# Redesigning a nanobody against a helix-turn-helix protein

The target was a sigma factor-like helix-turn-helix DNA-binding protein from Morganellaceae, possibly a single domain of it. Its site combined helices and loops, with hydrophobic side chains lying among charged ones. All structures and outcomes here were computed, and none was measured.

Target sequence: MTDHDRICIGALAQLFPELSPAEQQVVILNAVMNMSTKGIAKYRGVEVTSIETVFLRARKKLNCQTINELRGVVNLRIMARQFLPSEKALLSLEL

Starting nanobody: EVQLVESGGGVVQPGGSLRLSCVASRITYRLLLMAWYRQTPGNQRDWLATITLLGNTNYADSVKGRFTVSRDNAKNTVYLQMNSLRPEDTALYYCRDVYRDYWGQGTLVTVSS

Numbering runs sequentially along each chain, without an antibody scheme. Mutated positions belong to the nanobody, and the residues they contact belong to the target.

Initially, the nanobody's Trp47 lay against target Pro17 and Glu18, Val98 against Leu15 and Pro17, and Tyr99 against Arg77 and Ala80. Each candidate was built on the running best, beginning with this design.

## Candidate 1

Glycine in place of Tyr29, tryptophan in place of Tyr99 and leucine in place of Asp101 amounted to a predicted downgrade to binding. The tyrosines had touched target Glu87, Arg77 and Ala80. The candidate could not be placed reliably on the target, leaving the cause unresolved.

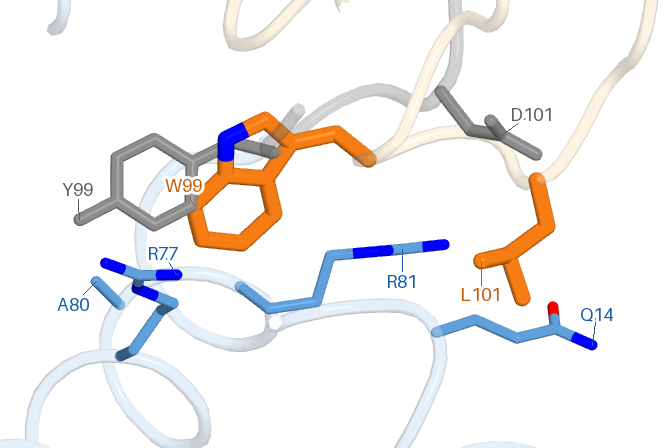
Trp99 and Leu101 near target Gln14, Arg77, Ala80 and Arg81, with old side chains gray, new ones orange and target residues blue. In every panel, a dashed line is a polar contact in that particular model; some don't hold up in repeat predictions, and the text doesn't count them.

## Candidate 2

Introducing arginine in place of Thr28, phenylalanine in place of Leu53 and leucine in place of Val98 raised predicted binding. The pose shifted. Phe53 met target Leu76 and Ala80, where leucine had found no lasting partner, and Arg28 reached Leu93. Leu98 kept Pro17, while Leu15 passed to the nanobody's Leu33. Added hydrophobic burial plausibly helped, though no mutation was tested alone. This became the running best.

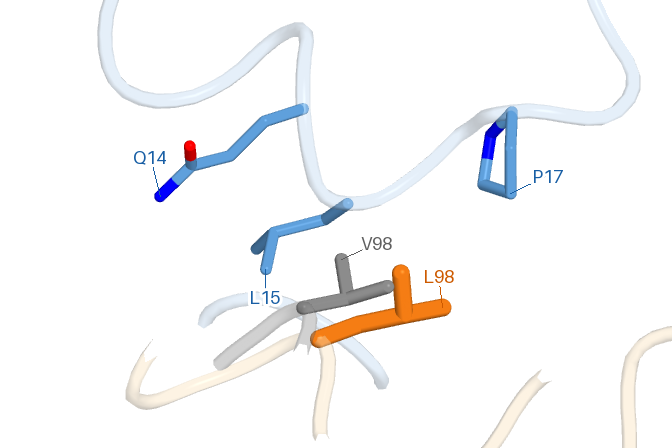
Leucine in place of Val98, near target Gln14, Leu15 and Pro17.

## Candidate 3

Relative to the running best, tryptophan in place of Tyr99 with glutamate in place of Asp101 seemed to strongly disfavor the modelled complex. Tyr99 had nestled among target Leu15, Ala80, Arg81 and Leu84, hydrogen-bonding to the Arg77 backbone. No dependable pose emerged, perhaps because tryptophan could not reproduce that fit.

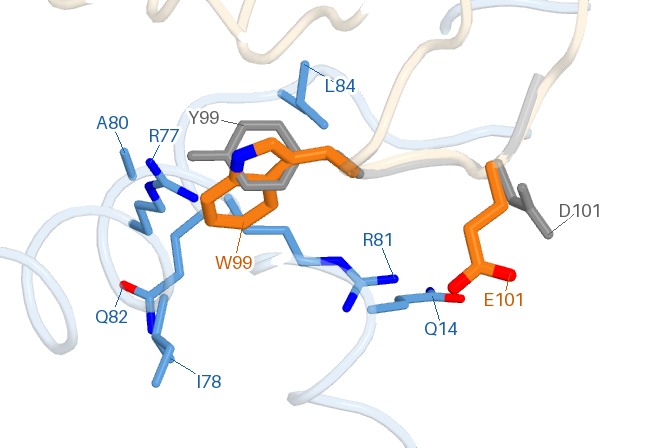
Trp99 and Glu101, laid onto the earlier design's pose, near target Gln14, Arg77, Ala80, Arg81 and Leu84.

## Candidate 4

Aspartate in place of Thr52 and tyrosine in place of Asn58 yielded a binder predicted to grip more firmly. Tyr58 exchanged asparagine's hydrogen bonds to target Glu18 and Asn63 for packing across Glu18, Leu62 and Asn63. The nanobody's Leu54 also reached Leu76. Asp52 made no persistent contact, so the ring's broad face was the likelier contributor. Both mutations were carried forward.

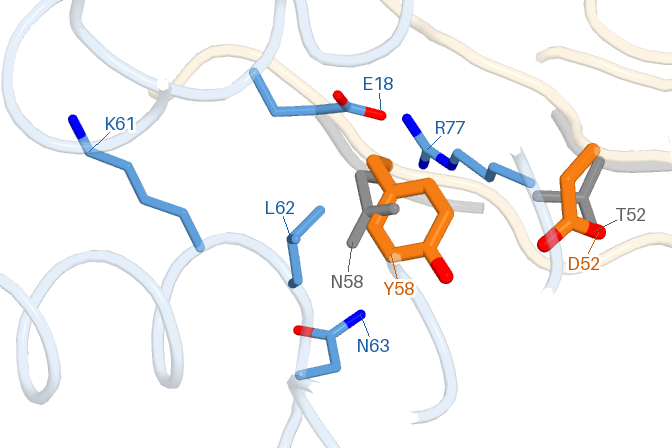
Tyr58 and Asp52 near target Glu18, Leu62, Asn63 and Arg77.

## Candidate 5

Lysine in place of Tyr58, phenylalanine in place of Tyr99 and asparagine in place of Asp101 represented a large downgrade to predicted binding. The pose became uncertain. Losing both the ring beside target Leu62 and the hydroxyl suited to Arg77's backbone may have been responsible.

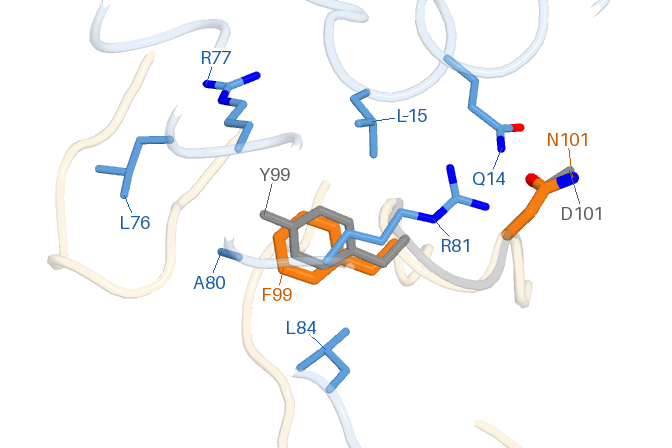
Phe99 and Asn101 near target Gln14, Leu15, Arg77, Ala80, Arg81 and Leu84.

## Candidate 6

Introducing arginine in place of Tyr58, proline in place of Leu98 and phenylalanine in place of Tyr99 sharply lowered predicted binding. Arg58 hydrogen-bonded to the target's Leu62 backbone but brought positive charge close to Arg77. Pro98 only grazed Pro17, and Phe99 lost the bond to Arg77's backbone. Any of these could have contributed.

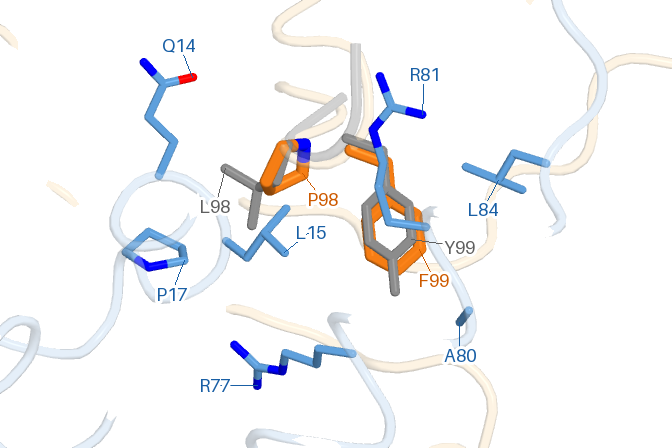
Phe99 and Pro98 near target Leu15, Pro17, Arg77, Arg81 and Leu84.

## Candidate 7

Aspartate in place of Leu33, valine in place of Leu98 and leucine in place of Tyr99 seemed to heavily disfavor the computed complex. No convincing pose was found. The original side chains had together covered target Leu15, Pro17 and Arg77, a patch probably ill served by smaller residues and a buried charge.

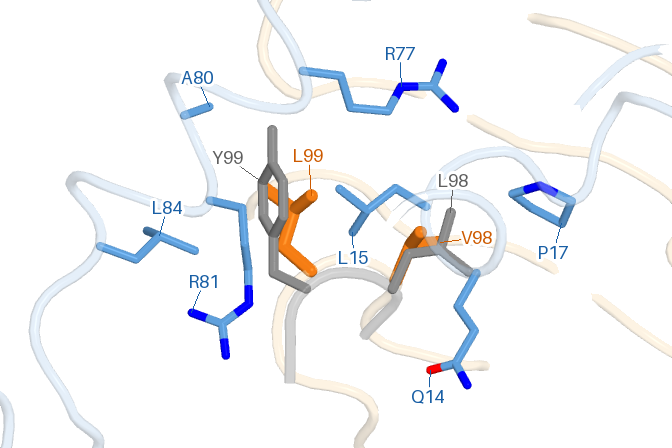
Leu99 and Val98 near target Leu15, Pro17, Arg77, Ala80 and Arg81.

## Candidate 8

Leucine in place of Tyr29, serine in place of Leu32 and lysine in place of Thr57 gave a binder expected to grip more firmly. Position 29 released target Leu90, Ser32 merely brushed Leu84, and Lys57 remained marginal to Asn63. Packing was also lost elsewhere, so the contacts did not explain the gain. This became the running best.

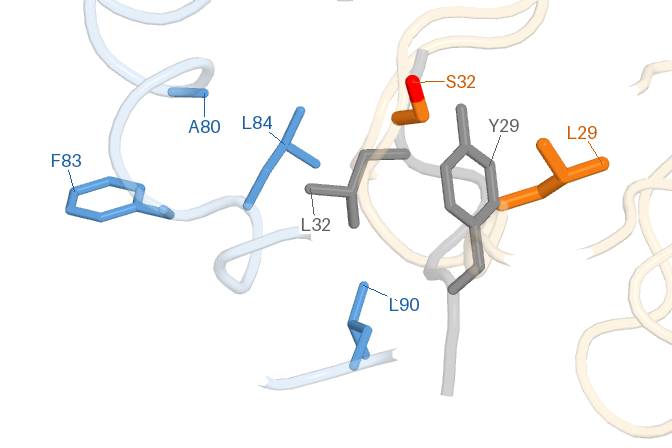
Ser32 and Leu29 near target Ala80, Phe83, Leu84 and Leu90.

## Candidate 9

Tyrosine in place of Phe53 with leucine in place of Tyr58 was a major predicted downgrade. Leu58 still reached target Glu18 and Leu62, but Tyr53 left Leu76 and Ala80, possibly because its hydroxyl suited that nonpolar surface poorly. The nanobody's Leu33 also lost Leu15, and Tyr99 lost its bond to Arg77.

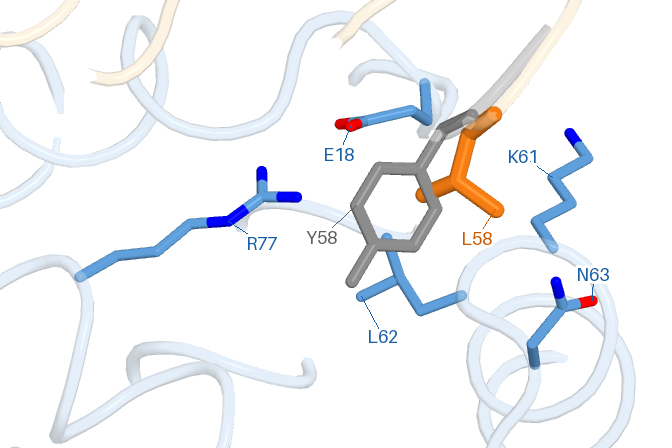
Leucine in place of Tyr58, near target Glu18, Leu62 and Asn63.

## Candidate 10

Introducing lysine in place of Arg28, arginine in place of Ser32 and asparagine in place of Thr50 greatly lowered predicted binding. Position 28 moved from target Leu90 to Glu94, and Asn50 kept threonine's hydrogen bond to Glu18 without its packing. Arg32 gained a salt bridge to Glu87, which apparently could not compensate.

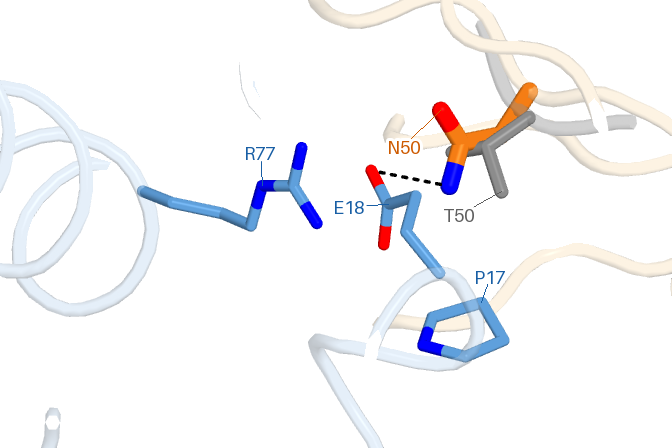
Asparagine in place of Thr50, near target Pro17, Glu18 and Arg77.

## Candidate 11

Relative to the running best, phenylalanine in place of both Leu33 and Arg96, with tryptophan in place of Tyr58, seemed to strongly disfavor the modelled complex. Trp58 retained target Glu18 and Leu62, but Phe33 lost Leu15 and Phe96 found no stable partner. The nanobody's Thr50 lost its bond to Glu18, and Leu98 left Pro17, suggesting that the added bulk disturbed neighboring contacts.

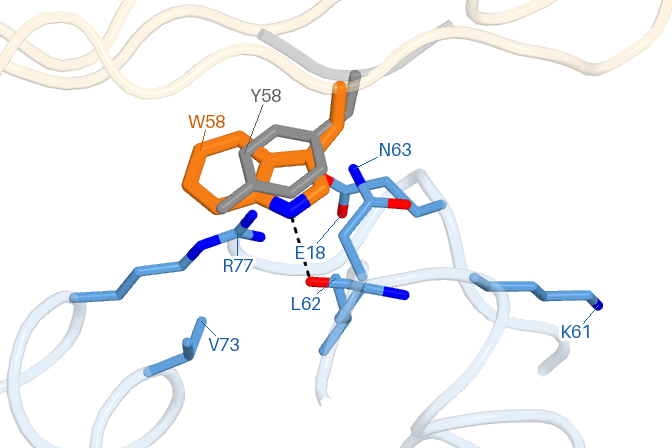
Tryptophan in place of Tyr58, near target Glu18, Leu62 and Arg77.

## Candidate 12

Asparagine in place of Ser32 and phenylalanine in place of Leu33 yielded a binder predicted to grip far less firmly. Asn32, like serine, hardly reached target Leu84, and Phe33 preserved leucine's contacts with Leu15 and Arg77. The contacts offered no explanation, although a rigid ring may have fitted less comfortably.

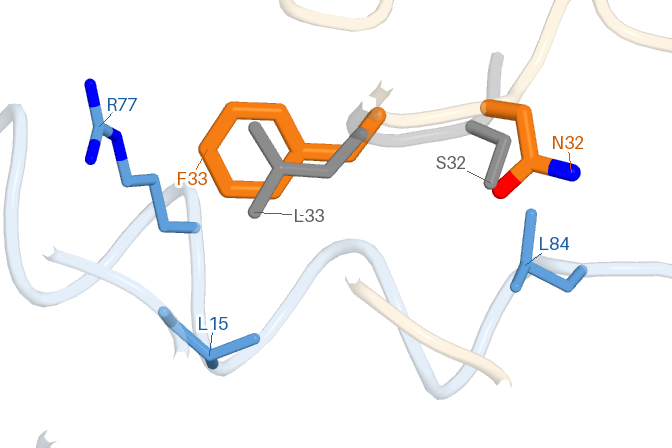
Phe33 and Asn32 near target Leu15, Arg77 and Leu84.

## Candidate 13

Threonine in place of Arg28 with phenylalanine in place of Tyr99 counted as a predicted downgrade. Thr28 still touched target Leu90, and Phe99 kept tyrosine's packing partners. However, a backbone hydrogen bond to Arg81 replaced the bond to Arg77, and the nanobody's Leu33 lost Leu15. The missing hydroxyl was a plausible cause.

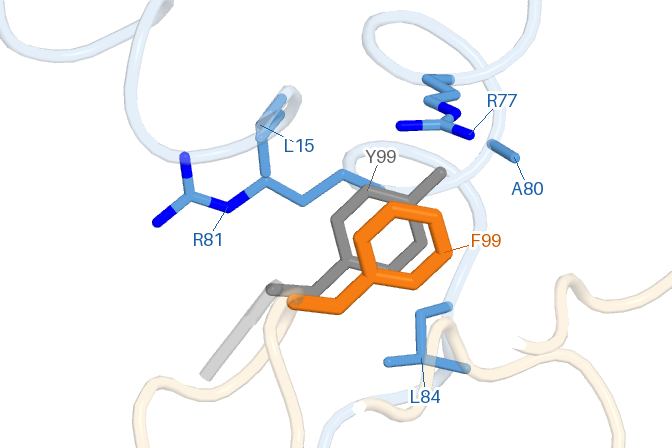
Phenylalanine in place of Tyr99, among target Leu15, Arg77, Ala80, Arg81 and Leu84.

## Candidate 14

Introducing proline in place of Tyr58 and aspartate in place of Leu98 steeply lowered predicted binding. The original residues had covered target Glu18, Leu62 and Pro17, and no reliable pose remained. Proline can distort a strand, and aspartate is a poor partner for Pro17's nonpolar ring.

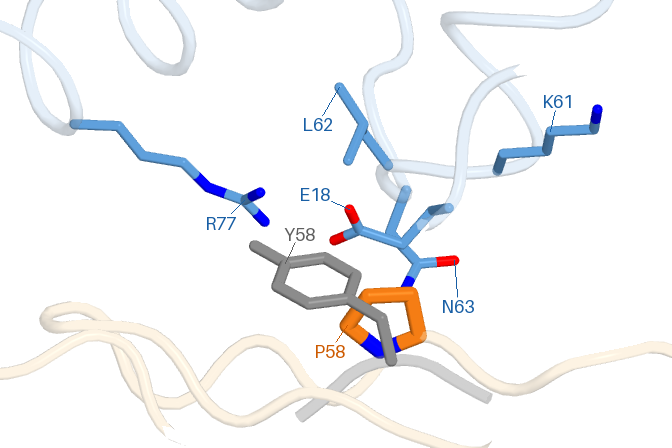
Proline in place of Tyr58, near target Glu18, Leu62 and Asn63.

## Candidate 15

Asparagine in place of Leu31, valine in place of Ser32 and aspartate in place of Leu98 seemed to strongly disfavor the computed complex, whose pose was again uncertain. Positions 31 and 32 had only skimmed the target around Leu84, so suspicion fell on the charge replacing leucine beside Pro17.

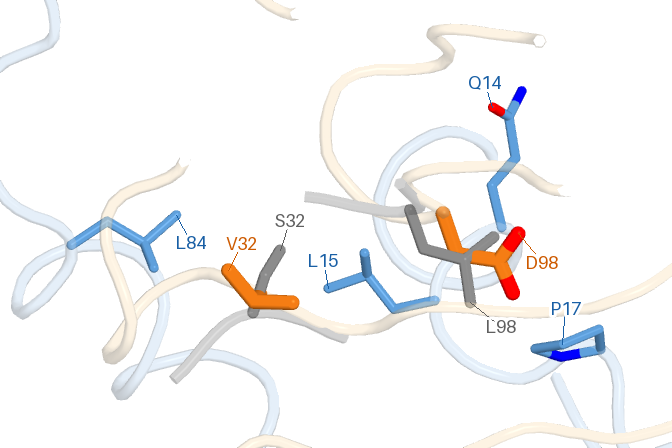
Asp98 and Val32, laid onto the earlier design's pose, near target Gln14, Leu15, Pro17 and Leu84.

## Candidate 16

Tryptophan in place of Arg26 and histidine in place of Thr50 produced a binder expected to grip less firmly. Trp26 settled against target Leu91, while His50 kept the hydrogen bond to Glu18 and added Pro17 and Arg77 as partners. The nanobody's Tyr58 lost Glu18, however, hinting that histidine crowded it.

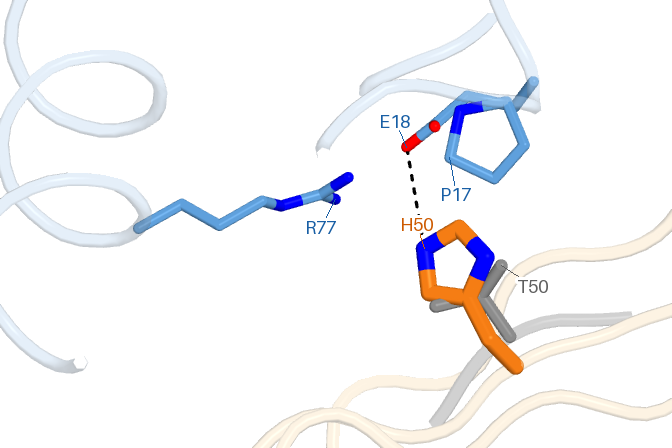
Histidine in place of Thr50, near target Pro17, Glu18 and Arg77.

## What the predictions favored

Candidate 8 was the best overall, with a confidently modelled interface and far better predicted binding than the start. It combined the mutations of candidates 2, 4 and 8.

Final nanobody: EVQLVESGGGVVQPGGSLRLSCVASRIRLRLSLMAWYRQTPGNQRDWLATIDFLGNKYYADSVKGRFTVSRDNAKNTVYLQMNSLRPEDTALYYCRDLYRDYWGQGTLVTVSS

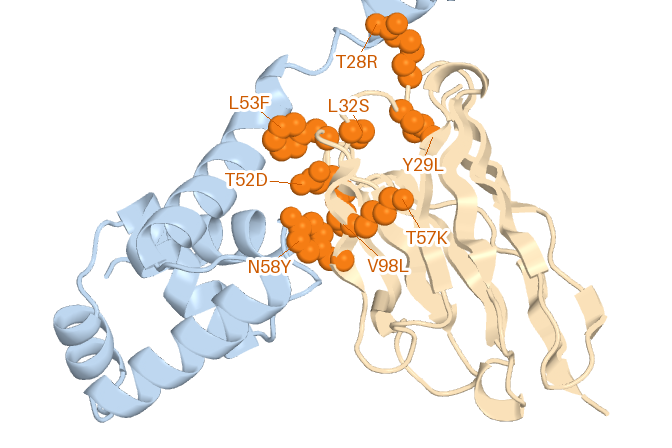
The final complex, with the target pale blue, the nanobody pale orange and side chains that differ from the start as orange spheres.

Because mutations came in groups, preferences at single positions remained inferences. The predictions favored tyrosine at nanobody position 99, with its ring among target Leu15, Ala80, Arg81 and Leu84 and its hydroxyl available to Arg77's backbone. Around it, they favored leucine at 33 against Leu15 and Arg77, leucine at 98 against Pro17, and phenylalanine at 53 against Leu76 and Ala80. Target Glu18 was best served by the nanobody's Trp47, a compact hydrogen-bonding threonine at 50, and a tyrosine at 58 that also covered Leu62.

The predictions disfavored candidates that replaced either of these tyrosines, put charge at 33 or 98, or enlarged 33 or 50. Extra contacts at the rim, even a salt bridge, did not rescue candidates that altered this core.